# Tuning a minibinder against an Ig-like domain-containing protein

The target is an Ig-like domain-containing protein from Clupeocephala.

Target sequence: MQTRTLLLTLTLTLGFSLMTTGEPLHAQCRVIWLFGIPCQDVFVSLVNQIKAWRGMSGCLTVGQRCLYELVSATPFHIVAKHTSRQWTSKQDLTFHLVATEESVCRVTGYSISKAWARLEDNGTTYCTLYNLVEGSGLVDAEGYKMYTNEWICLEYSTANCTIY

Starting binder: EAEAAVRKLKGLSDDERQRFRERFRQFAREHAADFEEDIDFLIPLIDRVVFNAPDDKAVEGLKIASLFFDDPSELYRFIANQ

Backbone model:
Amino acid sequence: MQTRTLLLTLTLTLGFSLMTTGEPLHAQCRVIWLFGIPCQDVFVSLVNQIKAWRGMSGCLTVGQRCLYELVSATPFHIVAKHTSRQWTSKQDLTFHLVATEESVCRVTGYSISKAWARLEDNGTTYCTLYNLVEGSGLVDAEGYKMYTNEWICLEYSTANCTIY
Amino acid sequence: EAEAAVRKLKGLSDDERQRFRERFRQFAREHAADFEEDIDFLIPLIDRVVFNAPDDKAVEGLKIASLFFDDPSELYRFIANQ
Repeated sequence: MQTRTLLLTLTLTLGFSLMTTGEPLHAQCRVIWLFGIPCQDVFVSLVNQIKAWRGMSGCLTVGQRCLYELVSATPFHIVAKHTSRQWTSKQDLTFHLVATEESVCRVTGYSISKAWARLEDNGTTYCTLYNLVEGSGLVDAEGYKMYTNEWICLEYSTANCTIY
Repeated sequence: EAEAAVRKLKGLSDDERQRFRERFRQFAREHAADFEEDIDFLIPLIDRVVFNAPDDKAVEGLKIASLFFDDPSELYRFIANQ
């Protein structure tokens, strides 16, 4: 009886400690891009892509290239939302553009899922950012570079954005 | 340089890490191209990656952070002096 009680107490205490460690509750992704074109051109391309994927037509059967909503757009700061085709998760998206040179634009992208912490992300926070850059044709821009890793972008290395 | 900087930062105590965050914020205010927006990416790079990731990923994270500064050597030198 004491041994069972001690084991239950230790188990509950360990579980409580893990729950209070401050671990992130939501999937998140941060990516840095460089484009060898003016930030104005990057801004227009991203905003137009977000508007183009506003409805359901891009994902009637497969993928997540749809249900984007532009929330606000200033020349150097874009805020958008994405809803999964299954309506089970939403992502808040931001792009921040800095002109580092006359014809070089650095873009920092941030995506955070509002889904429950226990839901698998399957690279969704990454793909919702990347698909806008790819769909707009910005991946073909001169001087294109992308920087991220698995520690600032959940499941980046295993994501398959071609099915999103 | 990035490898030595990571080793230095991982050796800091919790109190030293807190003081480093304060000094790093001031360093970024003085040296980042757009501090008000850039700091939101820089702090997670320090906290999640440099302090907490394995050494090879922490080095990647610090190199990514250096992209926010005109001279990456300034960041590494700043860290070396902490």

Every structure and binding outcome here comes from calculation rather than experiment.

## Around the target's H96, R106 and R30

What happens when the binder takes D34G and D38E? Its D34 hydrogen-bonds to target H96, and D38 forms a salt bridge with target R106.

Prediction: The mutant binds far worse, so the starting design remains the parent, the design that further changes build on. No reliable bound arrangement emerges, leaving no contacts to explain the loss.

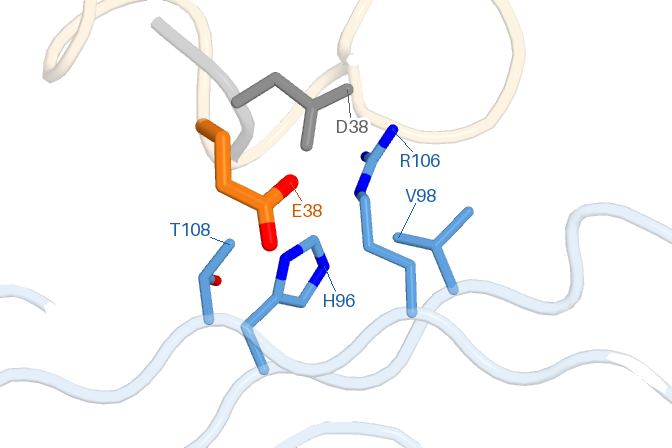
D38E is laid onto the parent's pose, with the old side chain gray, the new one orange, and target H96, V98, R106 and T108 blue. Dashes in these pictures mark polar contacts in a single prediction; the discussion ignores those that don't recur across predictions.

How do P44S, L67A and F68I fare together? Binder P44 rests against target R30, while L67 and F68 both cover target I32 and also reach Y147 and T108, respectively.

Prediction: The calculation strongly disfavors them, and they are dropped. The binder cannot be placed with confidence; smaller side chains may leave the hydrophobic patch around target I32 poorly covered.

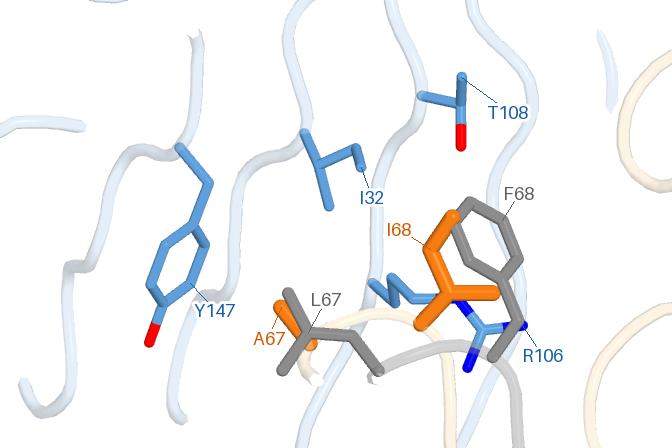
F68I and L67A are shown with target I32, R106, T108 and Y147.

What about F35S with P44Y? The binder's loop residue F35 has no steady partner, and P44, in helix 3, touches target R30.

Prediction: This mutant is predicted to bind far better and becomes the parent. Y44 hydrogen-bonds to target R30 and reaches I152, while S35 only grazes target H96. Binder R48 escapes the like charge of target R30 and bonds to the backbone of target W151. Replacing a helical proline with a large aromatic plausibly helps, though neither change is tested alone.

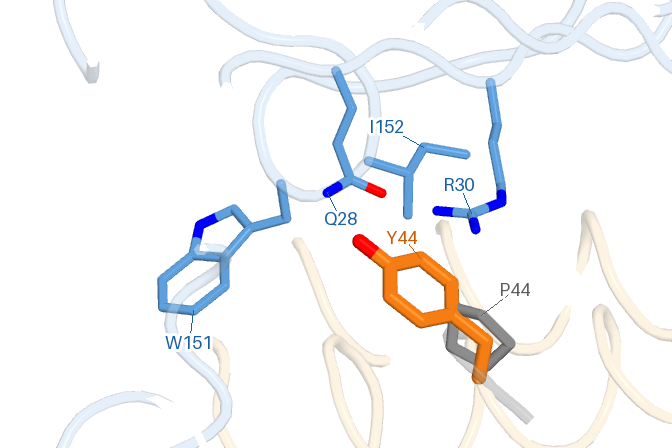
P44Y is shown with target Q28, R30, W151 and I152.

## Helix 3 facing R30 and I152

Does Y44E with V49I help or hurt? Binder Y44 touches target R30 and I152, whereas V49 only brushes target N149, W151 and I152.

Prediction: The pair is expected to reduce affinity sharply and is discarded. E44 makes a salt bridge with target R30, and I49 meets target W151 and I152, but binder positions 44 and 45 both lose I152. Charge pairing seems a poor substitute for that packing.

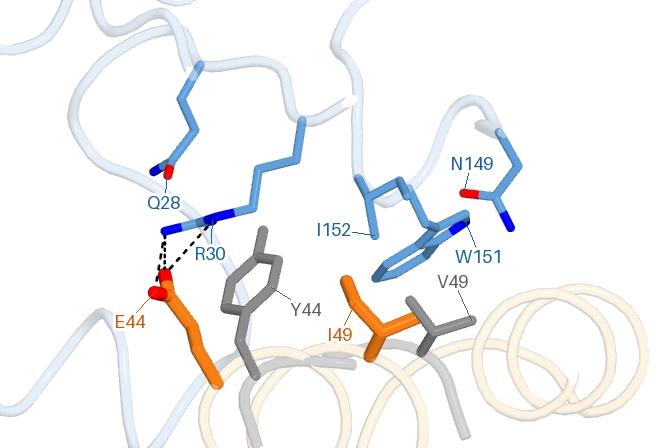
Y44E and V49I appear beside target R30, N149, W151 and I152.

What follows from F41L and Y44H? Binder F41 lies against target R30 and I32, a helical turn from Y44.

Prediction: Modelled binding is far worse, and the parent stays. H44 keeps the hydrogen bond to target R30 but misses I152, while L41 leaves R30 and touches target I32 and T108. That bond appears insufficient without the larger aromatic surfaces.

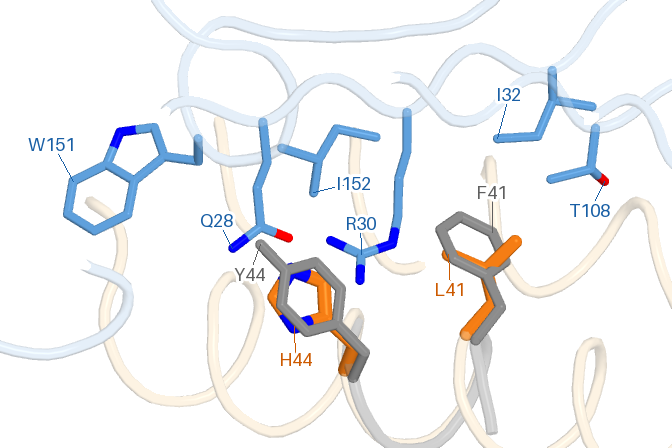
Y44H and F41L appear beside target R30, I32, T108 and I152.

## Helix 4 and the surroundings of W151

How does the binder respond to E37R, L67Q and F68W? Its E37 hydrogen-bonds to target H77 and touches H96, while L67 and F68 sit over target I32.

Prediction: This mutant is heavily disfavored by the calculation and set aside. With no dependable complex to inspect, the reversed charge, polar glutamine and bulkier ring are all possible causes.

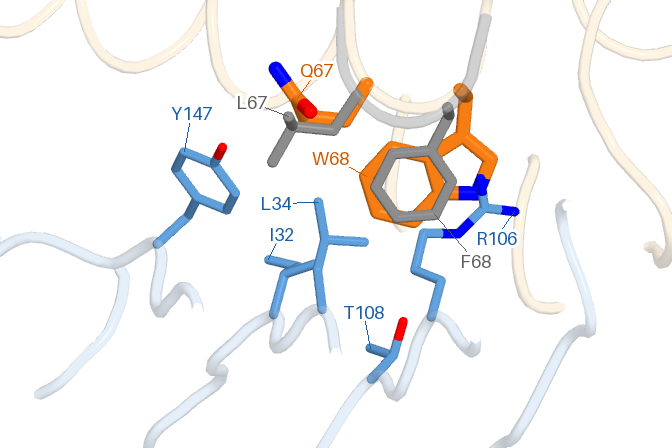
F68W and L67Q are drawn with target I32, L34, R106 and Y147.

What do A53L and E60D do? Binder A53 contacts target W151, and E60 hydrogen-bonds to target N149.

Prediction: Expected affinity falls steeply, so neither is kept. The binding arrangement is uncertain; leucine might crowd the tryptophan, or the shorter aspartate might miss its partner.

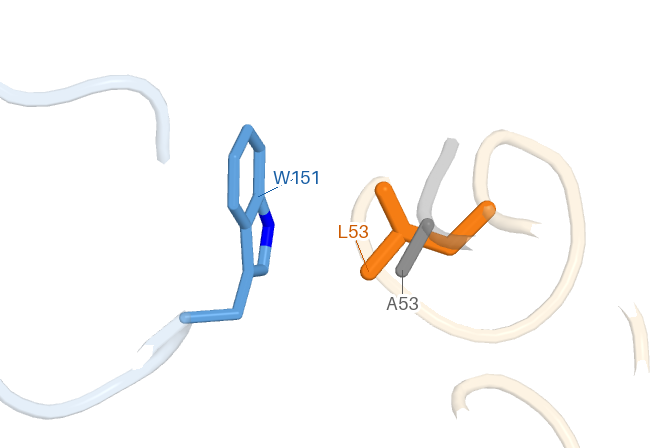
A53L is drawn with target W151.

And E37D with R48E? Binder E37 touches target H77 and H96. R48 pairs with target E23 and both hydrogen-bonds to and leans on target W151.

Prediction: The mutant is predicted to bind much worse, leaving the parent in place. D37 and E48 hardly reach the target, and binder Y44 loses target R30. Shortening one acid and placing another near target E23 could both contribute.

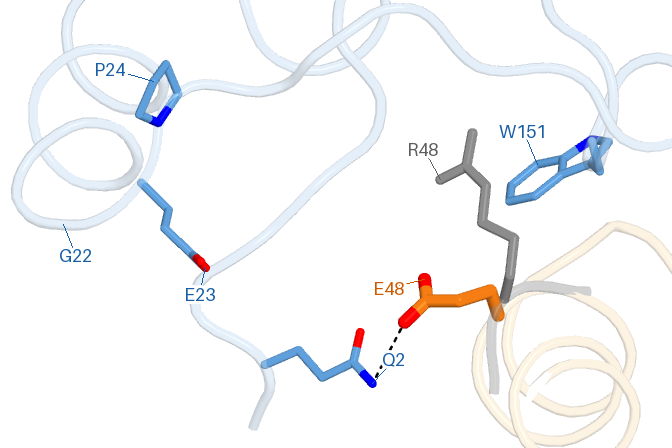
R48E is drawn with target G22, E23, P24 and W151.

## Position 38 and the target's strands

What is the effect of A33T and D38E? Binder A33 has no steady contact, while D38 bonds to target H96 and R106.

Prediction: The calculation favors this mutant, which becomes the parent. E38 keeps the salt bridge to target R106 and adds contact with V98, while T33 just skims R106. Binder S35 gains a hydrogen bond to target H96, and F41 reaches target I152. The longer acid may seat the helix better, although D38E also appeared in the disfavored first mutant, so context seems to matter.

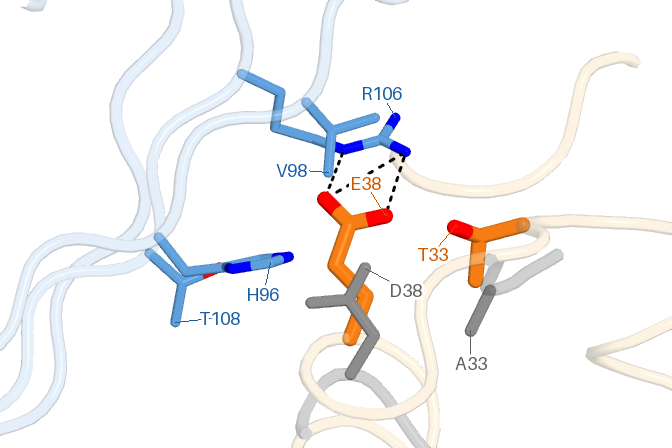
D38E and A33T are shown with target H96, V98, R106 and T108.

How do E38I and N52S compare with this parent? Binder E38 pairs with target R106, and N52 lightly touches target W151.

Prediction: They are expected to reduce affinity greatly and are not retained. I38 lies against target H96 and T108, while S52 remains marginal. The lost salt bridge is the likeliest cause, since isoleucine cannot balance arginine's charge.

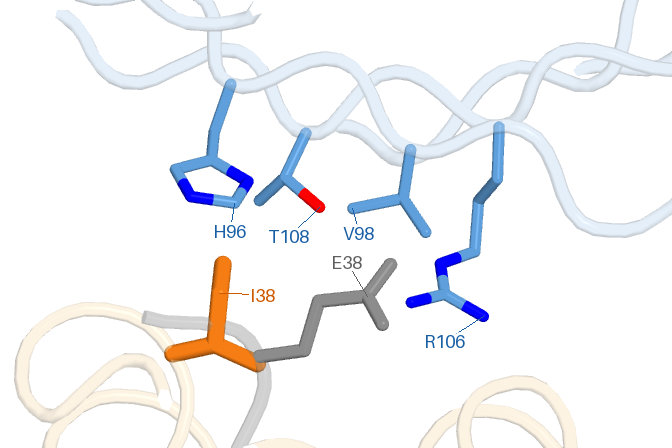
E38I is shown with target H96, V98, R106 and T108.

## The target's N149 to W151 loop

What comes of combining D34G, K57I and G61S? Binder D34 now lacks a steady partner, K57 rests on target W151, and G61 scarcely reaches target N149.

Prediction: The trio is expected to enhance affinity and is carried forward. I57 contacts target N149 and W151, and S61 hydrogen-bonds to N149. Binder T33 now bonds to target R106, perhaps because glycine lets the loop adjust, while Y44 loses its bond to target R30. Nonpolar packing beside a small polar partner plausibly suits the target's loop, but no single change can take the credit.

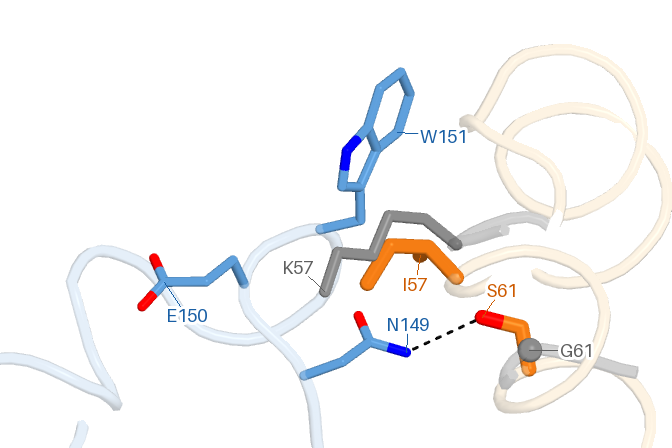
K57I and G61S appear with target N149, E150 and W151.

Where do R48K and N52E lead? In this parent, binder R48 only grazes target W151, while N52 sits against it.

Prediction: Computed binding is essentially unchanged, and the parent stays. K48 has no steady contact, and E52 keeps the contact with target W151. Both positions appear to allow some variation.

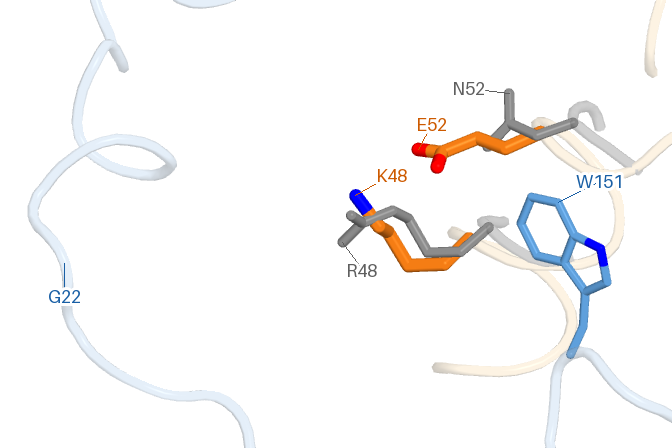
R48K and N52E appear with target G22 and W151.

What about S61N and L67W? Binder S61 hydrogen-bonds to target N149, and L67 touches target Y147 and makes a backbone hydrogen bond with R106.

Prediction: The calculation strongly disfavors the pair, which is dropped. Both bonds survive and W67 adds target I32 and L34, but binder N52 loses target W151 and I57 loses target N149. Larger side chains may shift the binder away from that loop.

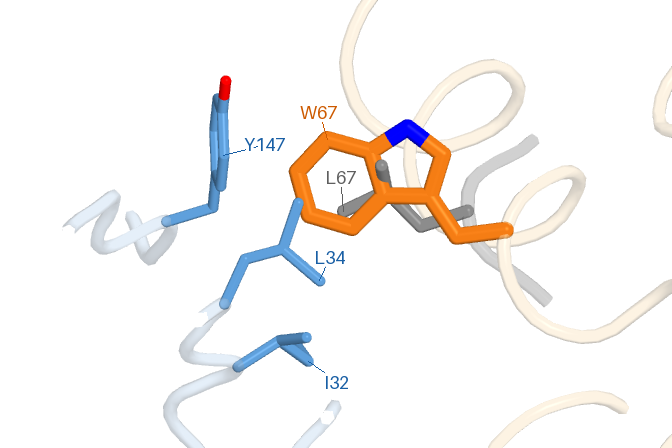
L67W appears with target I32, L34 and Y147.

## From R106 across to I152

How do G34E and E38K fare? Binder G34 skims target V98 and R106, while E38 pairs with R106 and hydrogen-bonds to target T108.

Prediction: This mutant is predicted to bind far worse and is discarded. E34 takes over the salt bridge, but K38 keeps only packing contacts, and binder T33 and S35 lose their hydrogen bonds. Moving the acid probably disturbs the loop, and lysine brings positive charge near target R106.

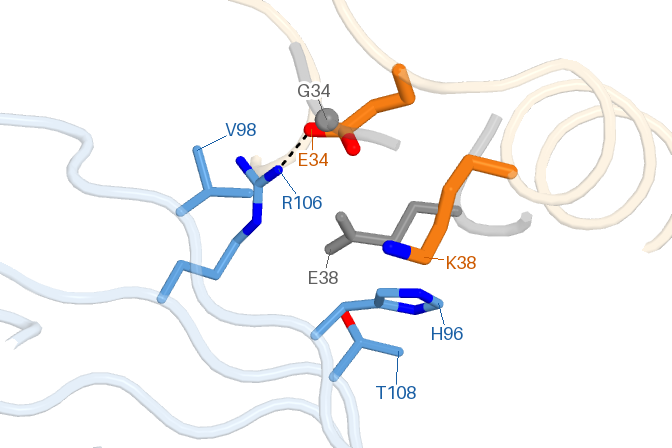
E38K and G34E are drawn with target H96, V98, R106 and T108.

What results from F41Y, L45F and F68M? Binder F41 spans target R30, I32 and I152; L45 brushes I152; and F68 contacts target I32 and R106.

Prediction: A large drop in affinity is expected, so the parent stands. F45 meets target I152 and M68 retains its partners, but Y41 touches only target R30. Its added hydroxyl may suit the target's isoleucines poorly, though the other changes could share responsibility.

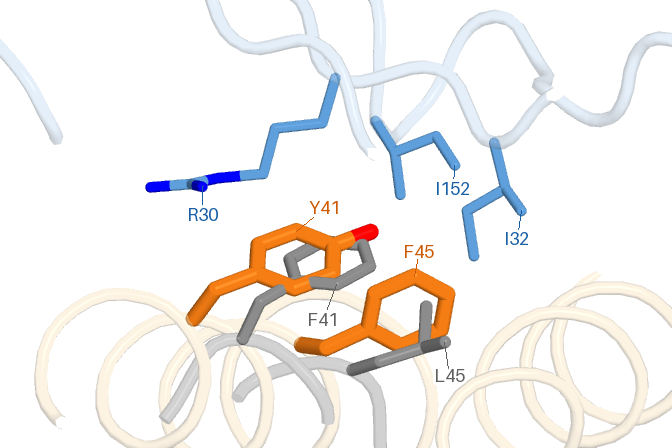
F41Y and L45F are drawn with target R30, I32 and I152.

## The whole interface

The best design carries A33T, D34G, F35S, D38E, P44Y, K57I and G61S, and is predicted to bind far better than the start. It includes both changes from the disfavored first mutant, a reminder that a change's effect depends on its surroundings.

Best design: EAEAAVRKLKGLSDDERQRFRERFRQFAREHATGSEEEIDFLIYLIDRVVFNAPDDIAVESLKIASLFFDDPSELYRFIANQ

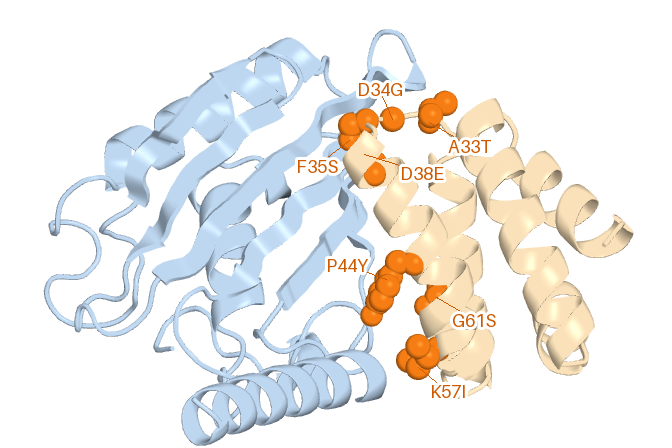
The whole complex shows the target in pale blue and the binder in pale orange, with side chains that differ from the start as orange spheres.

Near target H96, R106 and T108, the predictions favor an acid at binder position 38, supported by a loop of small residues: T33, G34 and S35. Over target I32 and Y147, they favor the binder's hydrophobic F41, I64, L67 and F68. Target W151 is surrounded by binder V49, N52, A53, P54 and I57, with the small S61 bonding to target N149. Tyrosine is the preferred residue among those tried at binder position 44, although its lack of steady contacts in the best design leaves the reason open.

The calculations disfavor combinations that remove the acid at binder position 38, put one at 44 or 48, enlarge A53 or S61, or replace F41, L67 or F68. A new salt bridge or a bulkier side chain is no guarantee of better predicted binding when existing contacts are lost in exchange.